# Nanobody replacements against IorB3

The target was IorB3.

Target sequence: MISLNHDPYNLIITGVGGQGNVISSRMIGNMLAAKGFKITIGETFGASQRGGSVMSHVRISSTATLSPQIPIHQAHMVVSLEPMETLRVLESYGNPSTGVICNTRPTHPIGVISGRLSYPTLAEMKRAINLVSERAWFFDATQMATEIGDPIFANIIMAGALAATGELPLDRQVFEQTLKSKFTPDKVKLNLTAFDQGHAMINNYQTKDLN

Starting nanobody, numbered sequentially along the chain: EVQLVESGGGLVQPGGSLRLSCAASGRPVSDLDLAWYRQAPGKGRELVAGIVTSGPTFYADSVKGRFTISRDNAKNTLYLQMNSLRPEDTAVYYCVAVDVVYDDDEFDLTVLGVYWGQGTLVTVSS

A model of the two together, with the target as the first chain:
Amino acid sequence: MISLNHDPYNLIITGVGGQGNVISSRMIGNMLAAKGFKITIGETFGASQRGGSVMSHVRISSTATLSPQIPIHQAHMVVSLEPMETLRVLESYGNPSTGVICNTRPTHPIGVISGRLSYPTLAEMKRAINLVSERAWFFDATQMATEIGDPIFANIIMAGALAATGELPLDRQVFEQTLKSKFTPDKVKLNLTAFDQGHAMINNYQTKDLN
Amino acid sequence: EVQLVESGGGLVQPGGSLRLSCAASGRPVSDLDLAWYRQAPGKGRELVAGIVTSGPTFYADSVKGRFTISRDNAKNTLYLQMNSLRPEDTAVYYCVAVDVVYDDDEFDLTVLGVYWGQGTLVTVSS
Repeated sequence: MISLNHDPYNLIITGVGGQGNVISSRMIGNMLAAKGFKITIGETFGASQRGGSVMSHVRISSTATLSPQIPIHQAHMVVSLEPMETLRVLESYGNPSTGVICNTRPTHPIGVISGRLSYPTLAEMKRAINLVSERAWFFDATQMATEIGDPIFANIIMAGALAATGELPLDRQVFEQTLKSKFTPDKVKLNLTAFDQGHAMINNYQTKDLN
Repeated sequence: EVQLVESGGGLVQPGGSLRLSCAASGRPVSDLDLAWYRQAPGKGRELVAGIVTSGPTFYADSVKGRFTISRDNAKNTLYLQMNSLRPEDTAVYYCVAVDVVYDDDEFDLTVLGVYWGQGTLVTVSS
């Protein structure tokens, strides 16, 4: 069993309701459990499930079952489907060593849509996220998913990106076997394509950003 | 090179107020992304508040409504106004500056430097 960079490892998956955040946390948890890790998942919803803030806490340990909520300021990685939700999570759970993988396509929460909240520019959000994290990867996973055939693939793209960071042993073969038990061969191929595109995005990004 | 010097820390009773200052040199504060972090005994550093170059501010949930970050570009100084202080606010407070170039064409950030002050101690107790 591969050792964790942190034990417990504290992962947050966040976005807006309807973006499949719960599916992503369960998929990632299942992949890590298949590797022999103990997985604790806790979920917190915003004001509503539809259009409200959604956050899943995934805690990974080789030895212990943990409380489901990550301690304040103790997140190691945030994977986010929505840029403003990224910043909101970091305000509670981030620290100077936190990594961030952020989908840049806005999915405005209900307060912004109704005009009660302002939404910062993407540049402003990127600056704020960078100020409160060690490393941040930004890309439009929604656009990538749409080009594959359906925006729902953004979740899988983000999982592939997380795998590429090397922070967690997210095994492509375990992912593939899980898909084969649930989907037709054509859908398996599409999900693997999405996973691989997310993985490639981070590998190419790391080469550029490290210089 | 950016240098940051914090001041204004001290002993204060619960419910009291303090204003922290962070004097910057080497670069205008208007060109920097700026934050206050704090570190309580036995704990890691945690965000308190931030302000990005264009003006937007953000706050840790634990201090929202009580603390206000601001800057004075003429004095090249970052401030943290702390009101309604609680014993759990006891920590060393650090000023942080990040010099960032944003490439609009590539939608990418390049960090030119990260600078920390030496810290100023705030103690909240009766």

All structures, and all judgments of stronger, weaker or unchanged binding, were computed rather than measured.

## Round 1: glycine 50 to serine, phenylalanine 107 to arginine

In the starting design, the first parent, Gly50 in CDR2 grazed target Leu131, and the backbone of Phe107 in CDR3 hydrogen-bonded to target Lys126. With both replacements, recognition was predicted to deteriorate sharply. No reliable pose emerged, so neither could be singled out.

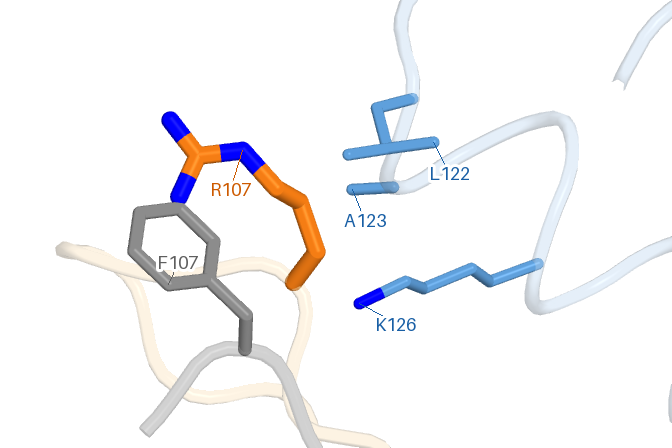
Phenylalanine 107 to arginine, overlaid on the parent's pose, with the old side chain gray, the new one orange, and target Leu122, Ala123 and Lys126 blue. Here and below, any dashes link polar atoms that lie close in one sampled model; the text counts only contacts that most of the models share.

## Round 2: threonine 53 to alanine, phenylalanine 107 to tyrosine

Thr53 in CDR2 lightly touched target Arg127, while Phe107 had its backbone bond to target Lys126. The pair amounted to a predicted downgrade in binding. The variant could not be placed confidently, leaving the cause unknown.

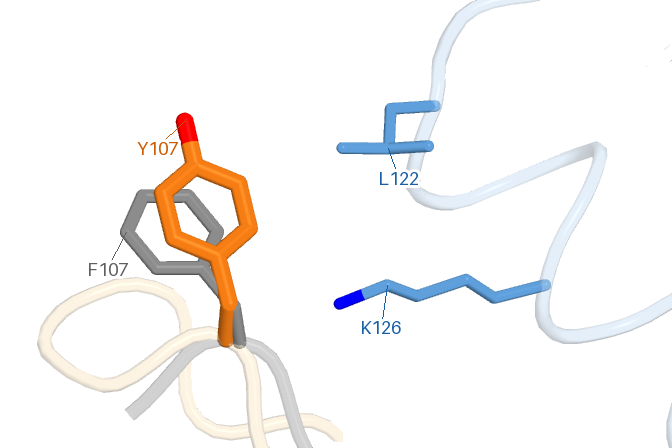
Phenylalanine 107 to tyrosine, with target Leu122 and Lys126.

## Round 3: aspartate 108 to glutamate

Asp108 in CDR3 only brushed target Lys126 and Tyr205. The replacement was flagged for a large predicted affinity loss. Glutamate kept the charge and added one methylene, and there was no dependable pose to explain why that mattered.

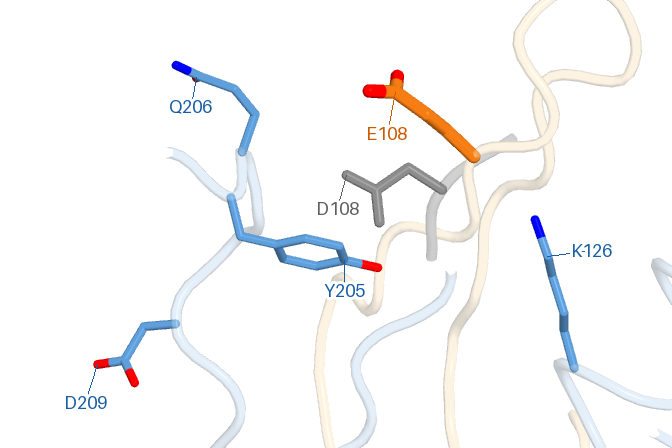
Aspartate 108 to glutamate, with target Lys126, Tyr205, Gln206 and Asp209.

## Round 4: isoleucine 51 to arginine, valine 52 to proline

In CDR2, Ile51 grazed target Leu131, and Val52 rested against target Arg127 and Ala128. The parent was predicted to remain much the better binder. The variant's placement was uncertain. A charge at a usually inward-facing position, or proline's backbone constraint, may have distorted CDR2.

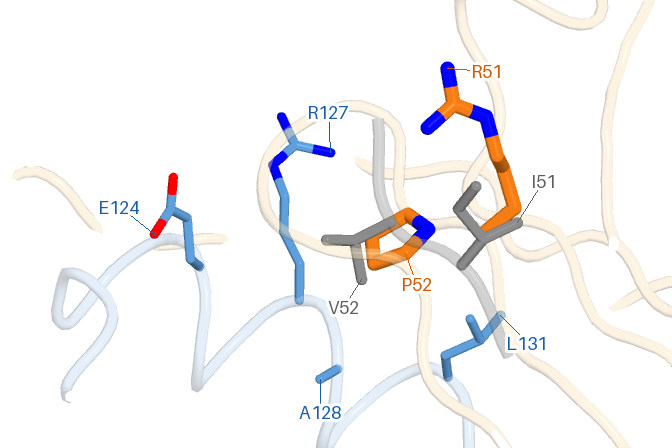
Isoleucine 51 to arginine and valine 52 to proline, with target Glu124, Arg127, Ala128 and Leu131.

## Round 5: valine 98 to lysine

Val98 in CDR3 lay against target Leu131. With lysine there, recognition was predicted to improve greatly, and this variant became the parent.

Lys98 kept that packing and hydrogen-bonded to the backbone of target Asn130 and Ser133. Its long side chain probably delivered an amino group to carbonyls exposed at the end of the target helix. That apparently outweighed losing the bond from framework Tyr37 to the backbone of target Leu131.

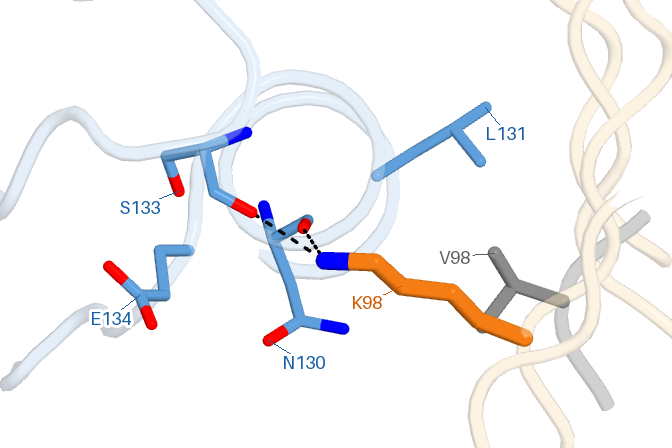
Valine 98 to lysine, with target Asn130, Leu131, Ser133 and Glu134.

## Round 6: leucine 34 to phenylalanine, valine 111 to asparagine

Leu34 in CDR1 and Val111 in CDR3 skimmed target Leu131 and Asn130, respectively. The pair was neutral for modelled binding, and the parent stayed. Phe34 remained marginal, while Asn111 hydrogen-bonded to target Asn130, perhaps merely replacing a bond to water.

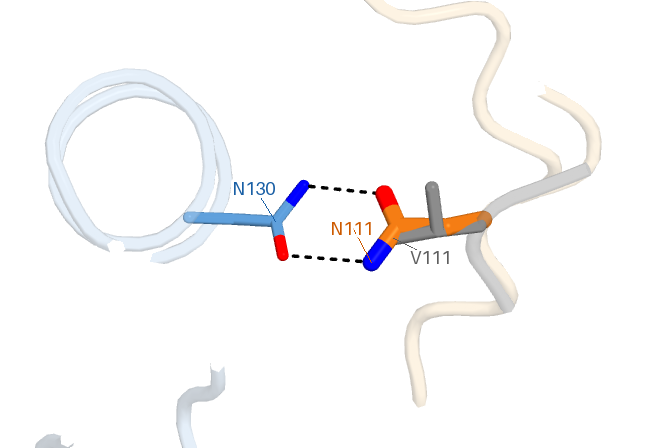
Valine 111 to asparagine, with target Asn130.

## Round 7: tyrosine 59 to arginine, aspartate 103 to asparagine

Tyr59 in CDR2 scarcely reached target Glu91, and Asp103 in CDR3 had no persistent target contact. The prediction flagged little change in affinity, and neither replacement was kept. Despite its complementary charge, Arg59 also only grazed target Glu91, and Asn103 stayed unengaged, which probably explained the tie.

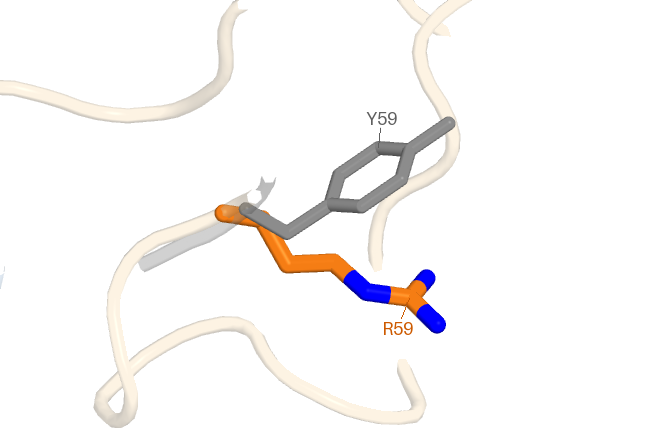
Tyrosine 59 to arginine, with no target residue near enough to draw.

## Round 8: valine 111 to serine

Val111 made glancing contact with target Asn130. The variant was predicted to match the parent, which was retained. Ser111 had no lasting target contact, suggesting that this position contributed little. A salt bridge appeared between binder Glu106 and target Lys208 without evident benefit.

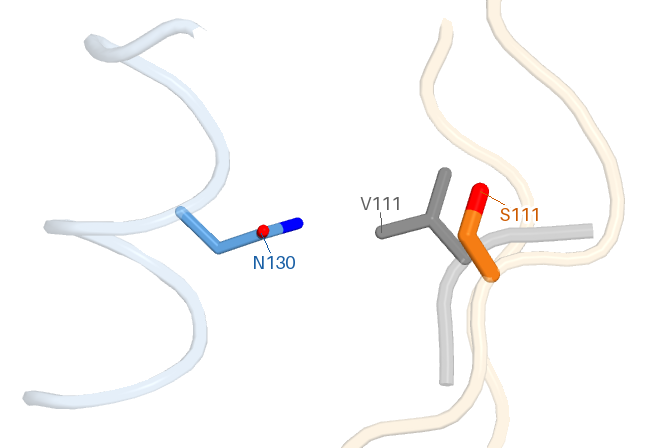
Valine 111 to serine, with target Asn130.

## Round 9: phenylalanine 107 to tyrosine, leucine 109 to glutamine

In this parent's CDR3, Phe107 lacked a stable target contact, whereas Leu109 nestled against target Lys126, Arg127 and Asn130. With both replaced, recognition was expected to deteriorate.

Tyr107 packed against target Phe138, Phe139 and Tyr205, its backbone bonding to the last. Gln109 hydrogen-bonded to target Asn130 and the backbone of target Ala136, and binder Lys98 gained packing against target Asn130. These contacts may not have repaid the loss of leucine's fit along the helix, though the replacements were not separated.

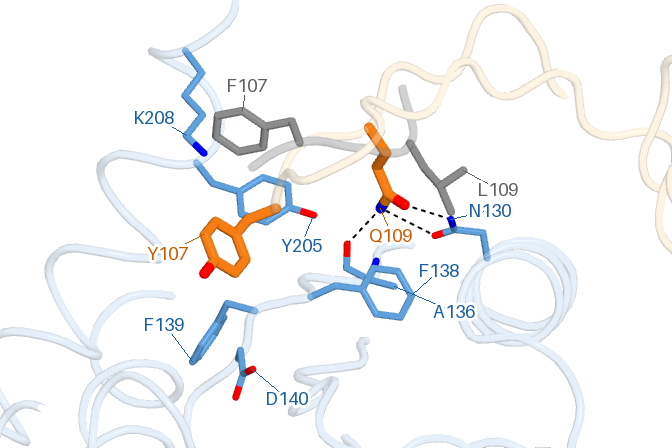
Phenylalanine 107 to tyrosine and leucine 109 to glutamine, with target Asn130, Ala136, Phe138, Phe139 and Tyr205.

## Round 10: aspartate 33 to serine, isoleucine 51 to valine

Asp33 in CDR1 formed a salt bridge with target Arg127 and packed against it and target Leu131, which Ile51 grazed. The pair was a severe downgrade in computed binding.

Ser33 kept only the packing against target Leu131, and Val51 stayed marginal. Binder Ser54 lost its hydrogen bond to target Glu124, although binder Lys98 and Thr110 gained packing against target Asn130 and Leu210, respectively. The missing salt bridge was the likeliest cause, but Val51 could have contributed.

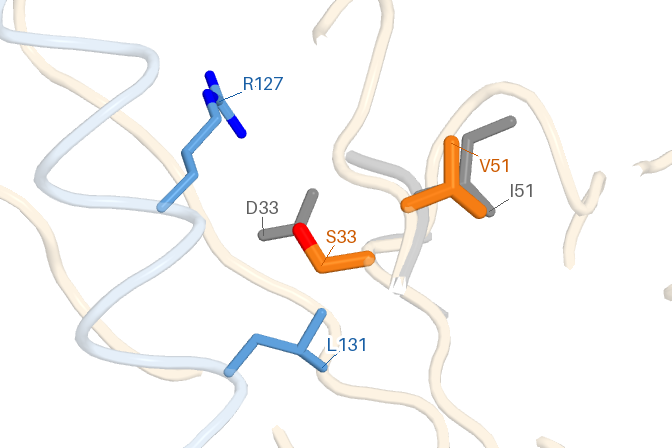
Aspartate 33 to serine and isoleucine 51 to valine, with target Arg127 and Leu131.

## Round 11: proline 56 to tyrosine, phenylalanine 107 to glycine

Pro56 in CDR2 sat against target Glu124, while Phe107 had no consistent target partner. The pair was flagged for a predicted affinity gain, and the variant became the parent.

Tyr56 covered target Pro120 as well as Glu124, and the Gly107 backbone hydrogen-bonded to target Lys126. The ring may have buried more surface, and glycine may have let CDR3 settle, but neither effect was isolated.

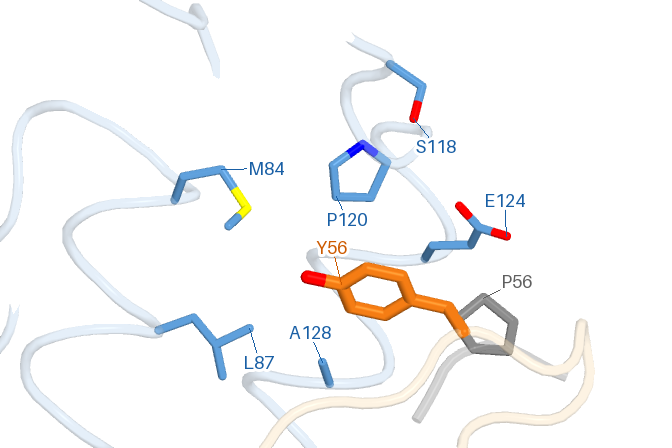
Proline 56 to tyrosine, with target Met84, Leu87, Pro120, Glu124 and Ala128.

## Round 12: leucine 34 to histidine, glycine 107 to glutamine

Leu34 brushed target Leu131, and Gly107 bonded through its backbone to target Lys126. The parent was matched in predicted binding and stayed. His34 and Gln107 preserved those contacts, and binder Asp108 gained a hydrogen bond to target Tyr205. The backbone bond apparently did not require glycine.

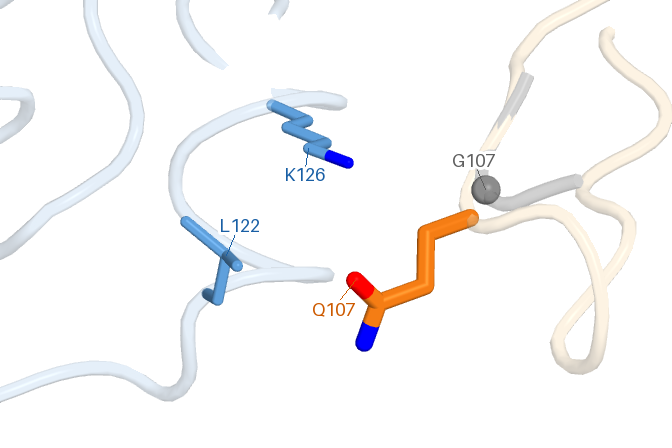
Glycine 107 to glutamine, with target Leu122 and Lys126.

## Round 13: tyrosine 56 to methionine, tyrosine 102 to phenylalanine

Tyr56 lay on target Pro120 and Glu124, and Tyr102 in CDR3 on target Ala123 and Lys126. Recognition was predicted to continue essentially unaltered, so the parent stood.

Met56 and Phe102 kept that packing. Phe102 also reached target Arg127, to which the backbone of binder Val100 now hydrogen-bonded. Neither tyrosine hydroxyl seemed essential.

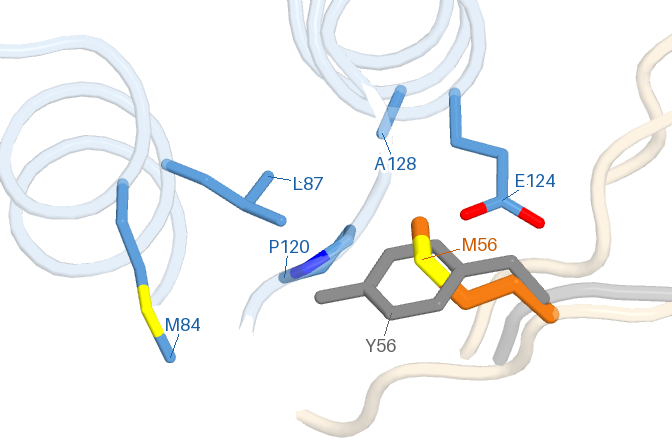
Tyrosine 56 to methionine, with target Met84, Leu87, Pro120, Glu124 and Ala128.

## Round 14: tyrosine 56 to phenylalanine, phenylalanine 58 to leucine

Tyr56 touched target Pro120 and Glu124, while Phe58 in CDR2 covered target Leu87, Ala128, Leu131 and Val132. The pair read as neutral for predicted binding and was not carried forward.

Leu58 retained only target Val132, but Phe56 added target Leu87 and Ala128, possibly compensating on the same hydrophobic patch. Binder Val100 gained a backbone bond to target Arg127, and binder Leu47 lost its packing against target Glu91.

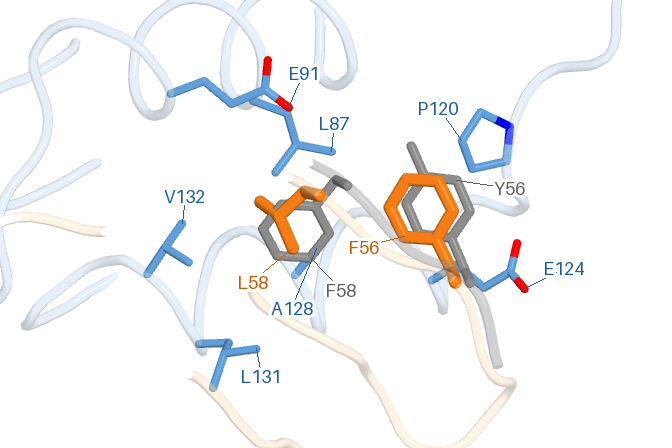
Tyrosine 56 to phenylalanine and phenylalanine 58 to leucine, with target Leu87, Pro120, Glu124, Ala128, Leu131 and Val132.

## Round 15: aspartate 33 to tryptophan

Asp33 paired with the charge of target Arg127 and rested on target Leu131. The parent was predicted to bind far better than the variant. No trustworthy pose resulted, but tryptophan removed the charge and probably crowded the target helix.

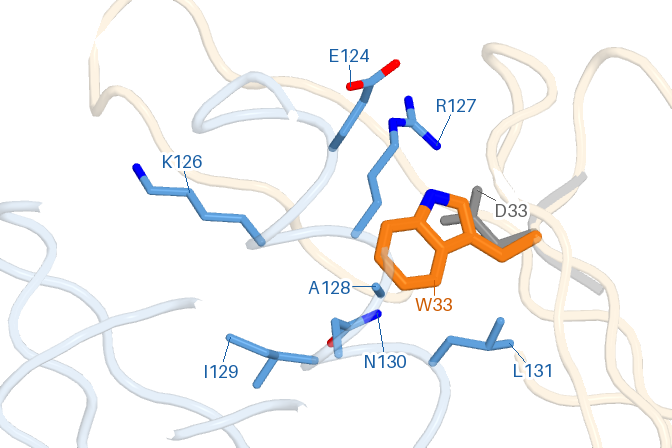
Aspartate 33 to tryptophan, overlaid on the parent's pose, with target residues including Arg127, Asn130 and Leu131.

## The best design and what the predictions favored

The round 11 variant finished best, carrying valine 98 to lysine, proline 56 to tyrosine and phenylalanine 107 to glycine. It was predicted to bind far better than the start, with a confidently modelled interface.

Final sequence: EVQLVESGGGLVQPGGSLRLSCAASGRPVSDLDLAWYRQAPGKGRELVAGIVTSGYTFYADSVKGRFTISRDNAKNTLYLQMNSLRPEDTAVYYCVAKDVVYDDDEGDLTVLGVYWGQGTLVTVSS

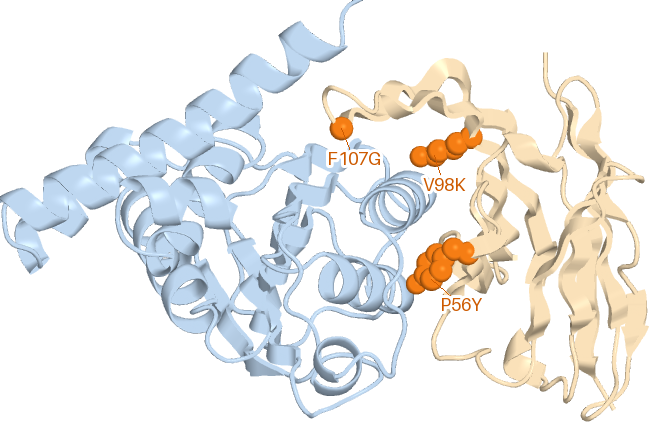
The final complex, with the target pale blue, the binder pale orange and side chains that differ from the start as orange spheres.

The predictions favored a binder that gripped the target helix around Arg127 and Leu131. Lysine at binder position 98, reaching the backbone at the helix end, had the clearest support, followed by aspartate at 33 opposite target Arg127. They also favored sizeable hydrophobic or aromatic side chains across binder positions 56 and 58, and probably leucine at 109. Either aromatic tried at 102 served, as did glycine or glutamine at 107. Framework contacts, including binder Tyr37, Arg45 and Trp116 around target Pro96 and binder Lys64 paired with target Glu91, went untested.

Replacements at binder positions 34, 59, 103 and 111 brought no predicted gain. The predictions argued against losing the acid at 33, lengthening Asp108 and, on the evidence of paired replacements only, disturbing binder positions 50 to 53.